# Shaping a helical minibinder against a Streptomycetaceae stress responsive A/B barrel domain

Target, the stress responsive A/B barrel domain from Streptomycetaceae: MIRNIVFFKLNDGVTAENPDVAAGVELVEALEKEIPEIRQWEFGGHALDRMPISYDFALNSLFEDVDAFLRFMHHPAHQAVIAHWQTFSSWVVVDMDV

Starting minibinder, 79 residues: SKREKLKEEIKEIMKAIKILIEKASKLGATAQEKVLKRLYDSLEDVLKSDVSDEELEEYIKAAKKMVKVYKRVLDAYAQ

The site lay mainly on two helical stretches of the target, P19 to E34 and P76 to T87. It combined small or nonpolar side chains (A23, L27, A80, A83) with acids (D20, E26, E34) and histidines (H75, H84). The starting binder met it with its second and third helices. All structures and effects on binding described here came from computation rather than experiment.

## Trial 1

Changing A to K at position 31 and A to Y at position 63 raised predicted affinity greatly. Binder A31 had simply rested against target T87; the longer lysine kept that contact and added a hydrogen bond to its backbone. Y63 only grazed target P76, which the alanine had not steadily reached. Elsewhere, binder R38 gained a hydrogen bond to target Q86, and binder L39 met target A80. The added bonds may explain the gain, although neither substitution was tested alone. Both were carried forward in what became the current lead.

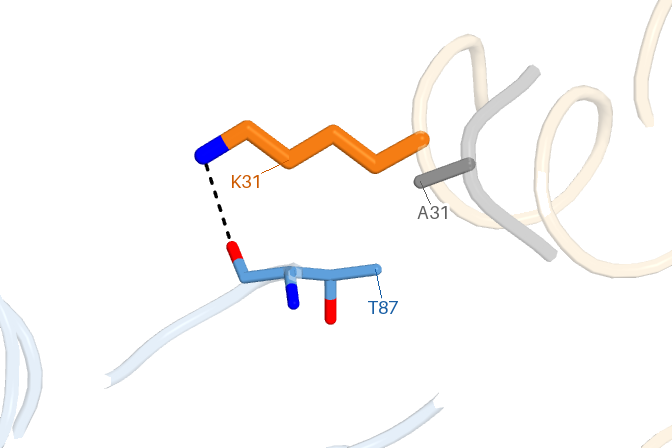
A to K at binder position 31 beside target T87, with the old side chain gray, the new one orange and target residues blue. Here and below, any dashes link polar atoms that lie close in one sampled model; the discussion ignores those that don't recur across predictions.

## Trial 2

With Y to L at position 59 and M to S at position 66, the design ranked far lower than the current lead. It could not be docked reliably. Binder Y59 had covered target P76, and M66 had spanned target L27 and A80. A small, polar serine would probably leave that nonpolar patch unfilled.

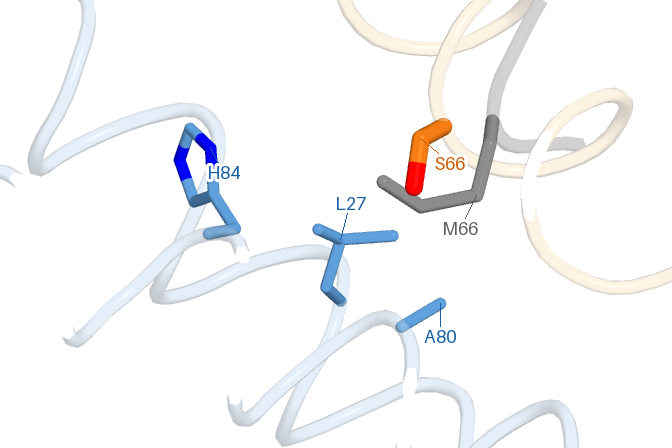
M to S at binder position 66, with target L27, A80 and H84.

## Trial 3

Substituting Y to K at position 59 and A to I at position 76 was predicted to impair binding severely. No dependable placement emerged. Both original residues had lain against target prolines, Y59 on P76 and A76 on P19. Lysine lacks a flat face to offer a proline, and isoleucine may have crowded the other contact.

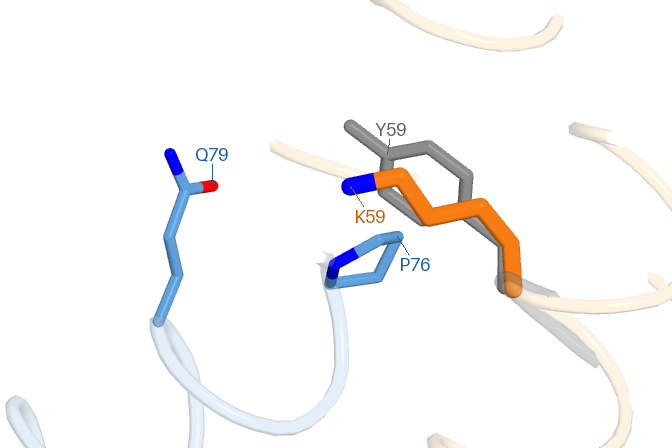
Y to K at binder position 59 near target P76 and Q79, with the variant laid onto the earlier pose.

## Trial 4

Pairing Y to K at position 59 with R to E at position 72 gave a much weaker expected binder. Its position on the target was again uncertain. Besides removing the ring from target P76, the pair replaced a salt bridge to target E26 with a potentially repulsive acid.

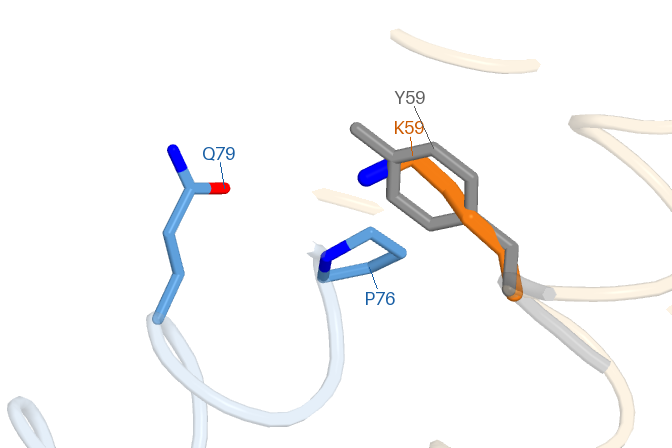
Y to K at binder position 59, with target P76 and Q79.

## Trial 5

After R to Y at position 72 and V to T at position 73, predicted binding was sharply reduced. The salt bridge to target E26 disappeared, and the tyrosine found no lasting partner. Threonine, like valine, only skimmed target P19, D20 and A23. The lost charge pair was the more visible explanation, though added polarity at 73 may have contributed.

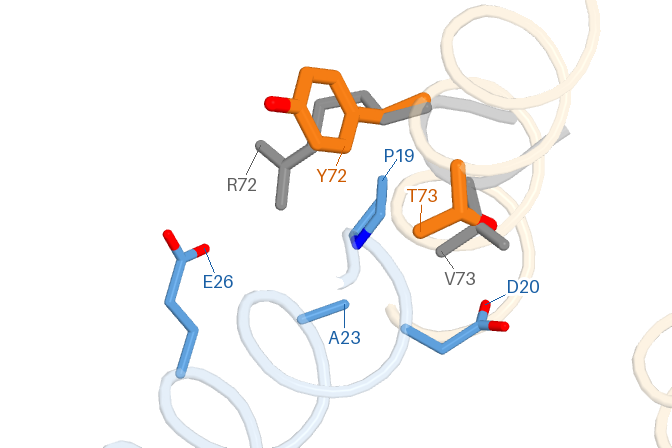
R to Y at binder position 72 and V to T at 73, with target P19, D20, A23 and E26.

## Trial 6

The combination of E to K at position 58 and Y to D at position 59 ranked far lower. Binder E58 had lain against target H75 and P76, whereas lysine met target P36. D59 hydrogen-bonded to target H75 but gave up the tyrosine's contact with P76, and binder A62 left target P76 and A77. The new bond apparently could not compensate for this rearranged packing.

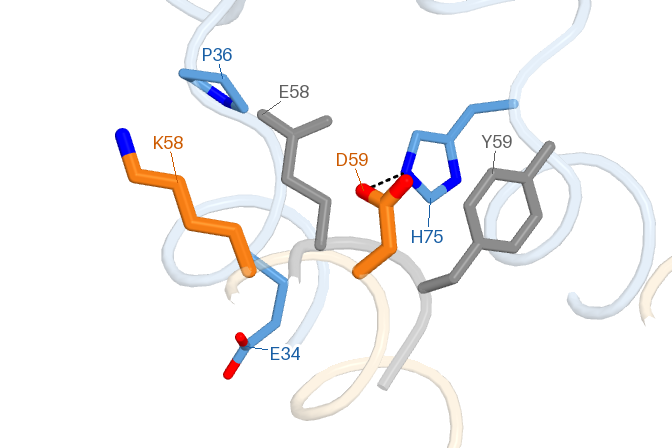
E to K at binder position 58 and Y to D at 59, near target E34, P36 and H75, with the old binder laid onto the new pose.

## Trial 7

Predicted affinity was lower with R to K at position 38 and L to V at position 39. Lysine lost the arginine's hydrogen bond to target Q86 and hardly reached target A83, while valine retained little of the leucine's contact with target A80. Both substitutions preserved chemical character but shortened the side chain, suggesting that reach mattered here.

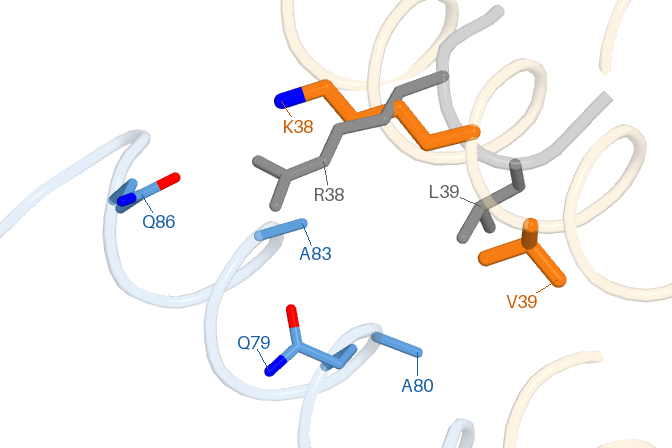
R to K at binder position 38 and L to V at 39, with target Q79, A80, A83 and Q86.

## Trial 8

Introducing E to S at position 58 and Y to H at position 70 greatly reduced predicted binding. The complex was too uncertain to read contacts from. Binder E58 had covered target H75 and P76, and Y70 had both leaned on and hydrogen-bonded to target H84. Either smaller replacement might have fallen short of its partners.

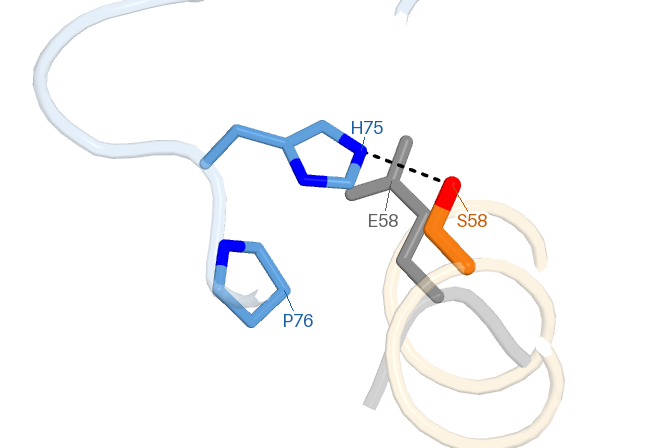
E to S at binder position 58, with target H75 and P76.

## Trial 9

Changing E to Q at position 58 and V to I at position 73 was predicted to improve binding. Glutamine kept the contacts with target H75 and P76 while shedding the charge. Isoleucine, one carbon larger, settled against target A23, which valine had only brushed, and binder K65 gained contact with target E34. Better filling beside A23 was a plausible cause, but the two effects were not separated. Both substitutions were kept, and this design became the current lead.

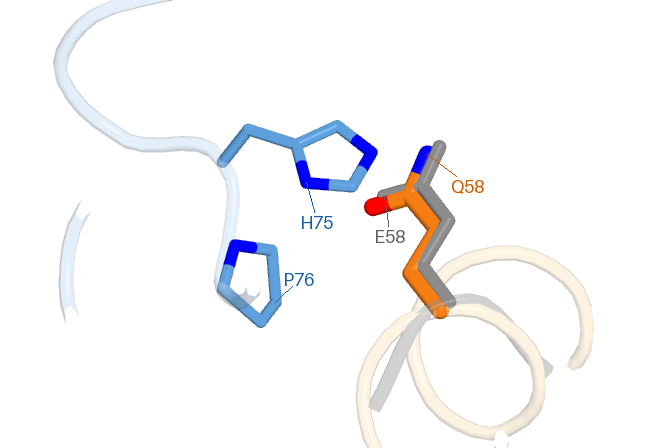
E to Q at binder position 58, with target H75 and P76.

## Trial 10

A variant with R to W at position 38 and M to D at position 66 was expected to be a far weaker binder. It had no well-defined binding mode. Tryptophan was unlikely to reproduce the arginine's bond to target Q86, and aspartate would put a charge where methionine had covered nonpolar target L27 and A80.

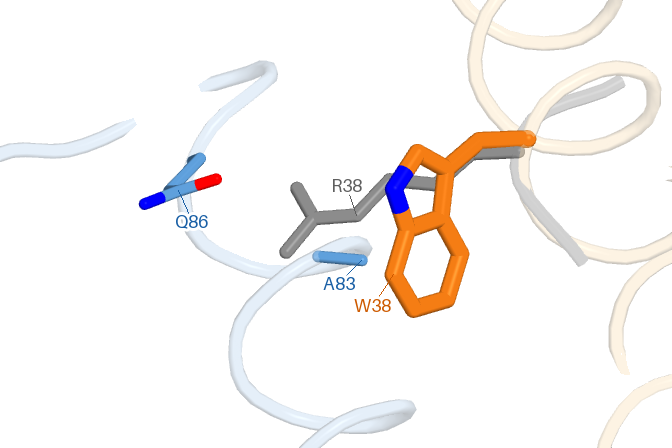
R to W at binder position 38 near target A83 and Q86, with the variant laid onto the earlier pose.

## Trial 11

With M to F at position 66 and I to F at position 73, predicted affinity was much lower. Yet both rings touched more of the target: F66 added H84 to L27 and A80, and F73 added P19 and A22 to A23. Binder K65 lost target L27, but the contacts did not really explain the drop. Rigid rings may have fitted less comfortably than the aliphatic chains.

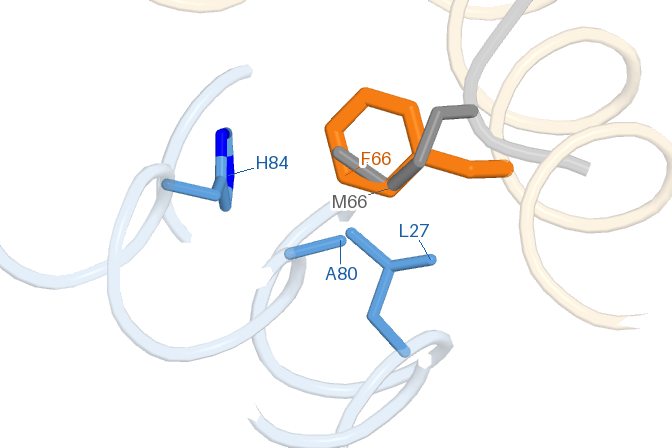
M to F at binder position 66, with target L27, A80 and H84.

## Trial 12

The design carrying A to G at position 62 and I to V at position 73 ranked far lower. No trustworthy complex was obtained. Valine had been compatible with docking earlier, so suspicion fell on glycine, which removed the methyl group facing target P76 and A77 and tends to destabilize helices.

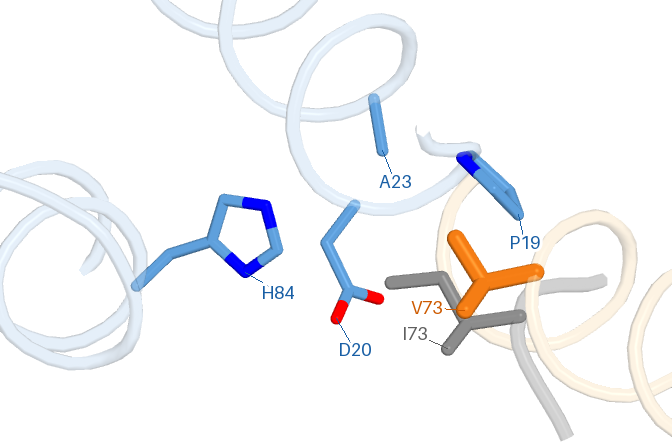
I to V at binder position 73, with target P19, D20, A23 and H84.

## Trial 13

Substituting V to S at position 35 and Y to H at position 77 strongly reduced predicted binding. Serine kept only a glancing contact with target A83, where valine had sat firmly. Histidine lost the tyrosine's packing on target P19 and its hydrogen bond to target D20, probably for lack of reach. Binder K31 also lost its bond to the target T87 backbone.

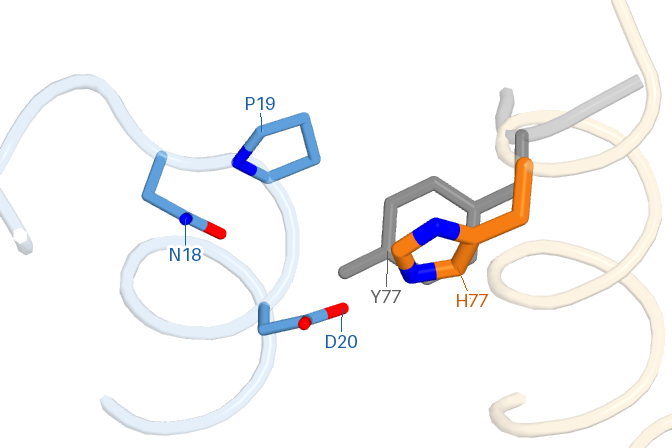
Y to H at binder position 77, with target N18, P19 and D20.

## Trial 14

Together, Y to F at position 59 and V to L at position 69 were predicted to impair binding greatly. Phenylalanine still covered target P76, and leucine added target A23 to the valine's contact with L27. Only the contact of binder L39 with target A80 vanished, leaving so large a decline mostly unexplained.

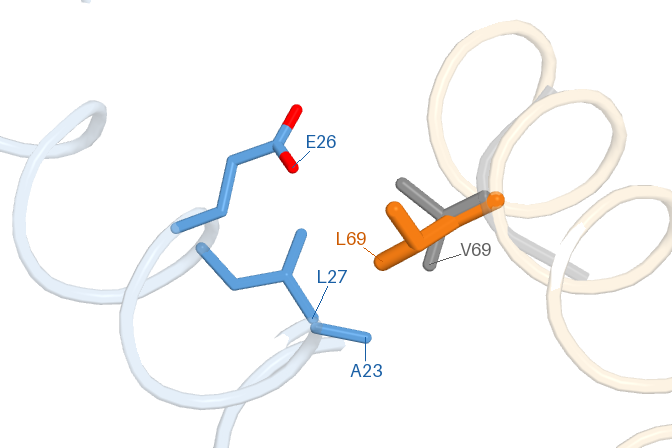
V to L at binder position 69, with target A23, E26 and L27.

## Trial 15

Predicted affinity was far lower after A to L at position 62 and Y to F at position 70. The binder shifted: leucine left target P76 and reached target A30, L31 and E34 as well as A77. F70, lacking the hydroxyl, traded target H84 for L27. Hydrogen bonds from binder Q32 to target D20 and binder R38 to target Q86 also broke. Extra bulk at 62 may have levered the binder out of place.

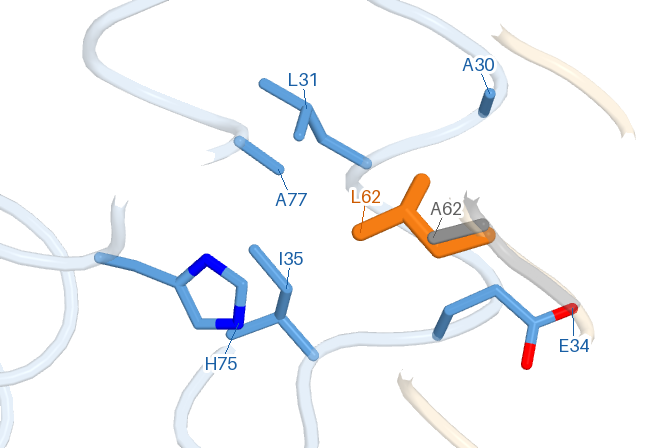
A to L at binder position 62 among target A30, L31, E34, I35, H75 and A77, with the old binder laid onto the new pose.

## Trial 16

The pair Q to K at position 32 and V to Q at position 35 ranked much lower. Lysine turned the hydrogen bond with target D20 into a salt bridge, and Q35 touched target T87 as well as A83. However, binder K31 lost its hold on target T87, and binder R38 left target A83. The longer side chains may have displaced useful neighbors.

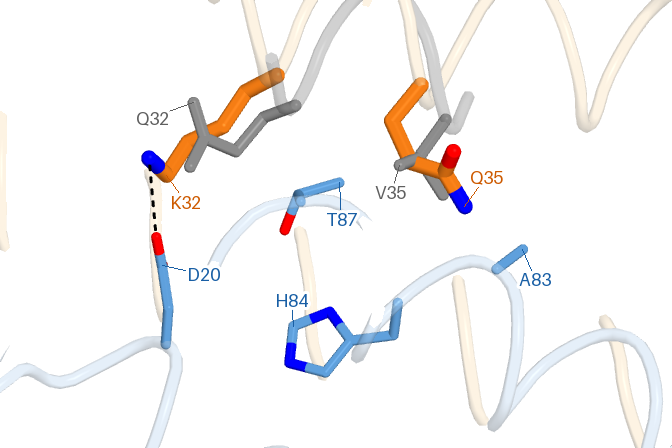
Q to K at binder position 32 and V to Q at 35, with target D20, A83, H84 and T87.

## Trial 17

Combining Q to E at position 32 with A to G at position 62 produced a far weaker expected binder. Its orientation could not be established. Glutamate would face target D20 with a like charge where glutamine had hydrogen-bonded, while glycine again removed the methyl beside target P76 and A77.

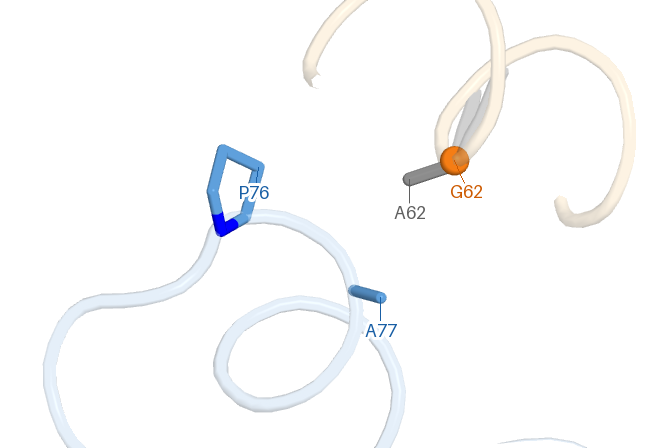
A to G at binder position 62 near target P76 and A77, with the variant laid onto the earlier pose.

## Trial 18

With R to M at position 38 and I to A at position 73, predicted binding was heavily reduced. The modelled placement was unreliable. Methionine could not donate the arginine's hydrogen bond to target Q86, and alanine probably left a gap over target A23.

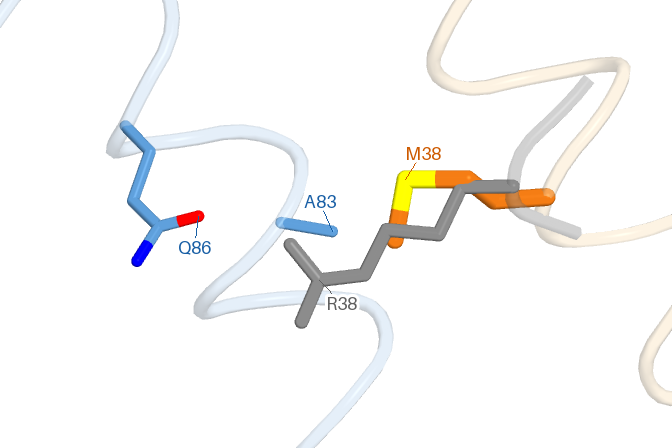
R to M at binder position 38, with target A83 and Q86.

## Trial 19

Changing Y to F at position 63 and Y to Q at position 70 lowered predicted affinity greatly. Position 63 stayed marginal, grazing target P76 and now A80. Glutamine preserved the hydrogen bond to target H84 but not the ring's packing, suggesting that the bond alone was insufficient. Binder K31 also lost its backbone bond to target T87, and binder V35 and K65 lost packing on target A83 and E34, respectively.

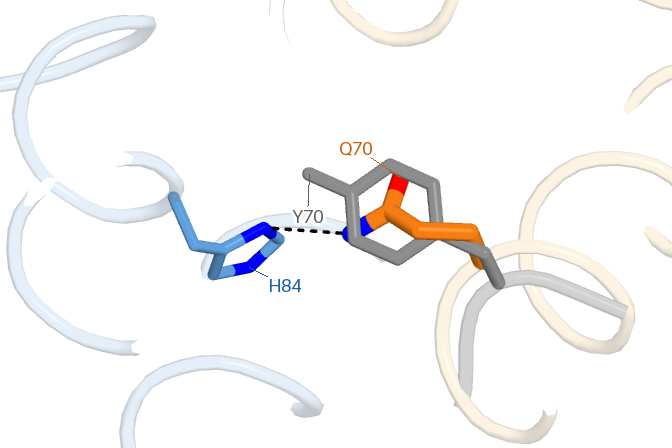
Y to Q at binder position 70, with target H84.

## What this target wants from a binder

The best design came from trial 9 and carried K31, Q58, Y63 and I73. It ranked far higher than the start, with a confidently predicted interface.

Final sequence: SKREKLKEEIKEIMKAIKILIEKASKLGATKQEKVLKRLYDSLEDVLKSDVSDEELEQYIKAYKKMVKVYKRILDAYAQ

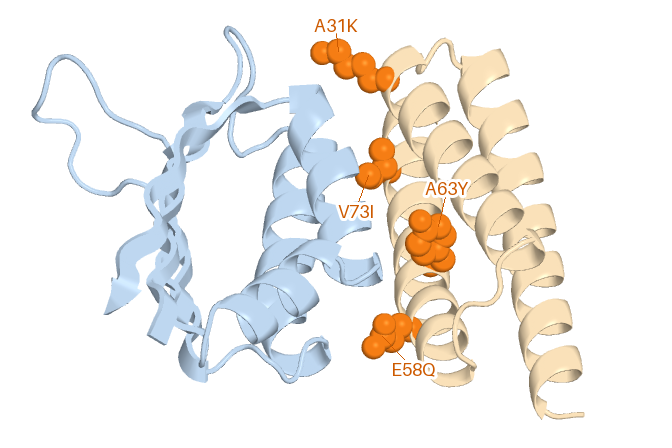
The whole final complex, with the target pale blue, the binder pale orange and side chains that differ from the start as orange spheres.

Because substitutions came in pairs, preferences at single positions remain inferences. The predictions favor closely fitted aliphatic side chains in the middle of the interface: binder M66 and V69 on target L27, I73 on target A23, L39 and V35 on target A80 and A83, and a small A62 against target P76 and A77. They favor tyrosine at binder position 59 on target P76, at 70 for both packing and hydrogen bonding with target H84, and at 77 for target P19 and D20.

Around that core they favor long polar side chains: binder K31 to the target T87 backbone, Q32 to target D20, R38 to target Q86, Q58 against target H75 and P76, and K65 and R72 paired with target E34 and E26. They disfavor acids facing the target's acids, glycine at 62, polar residues on the nonpolar patch, shortened anchors and added bulk at 62, 66 or 69. Extra contacts were no guarantee of higher predicted affinity, especially when established ones were lost.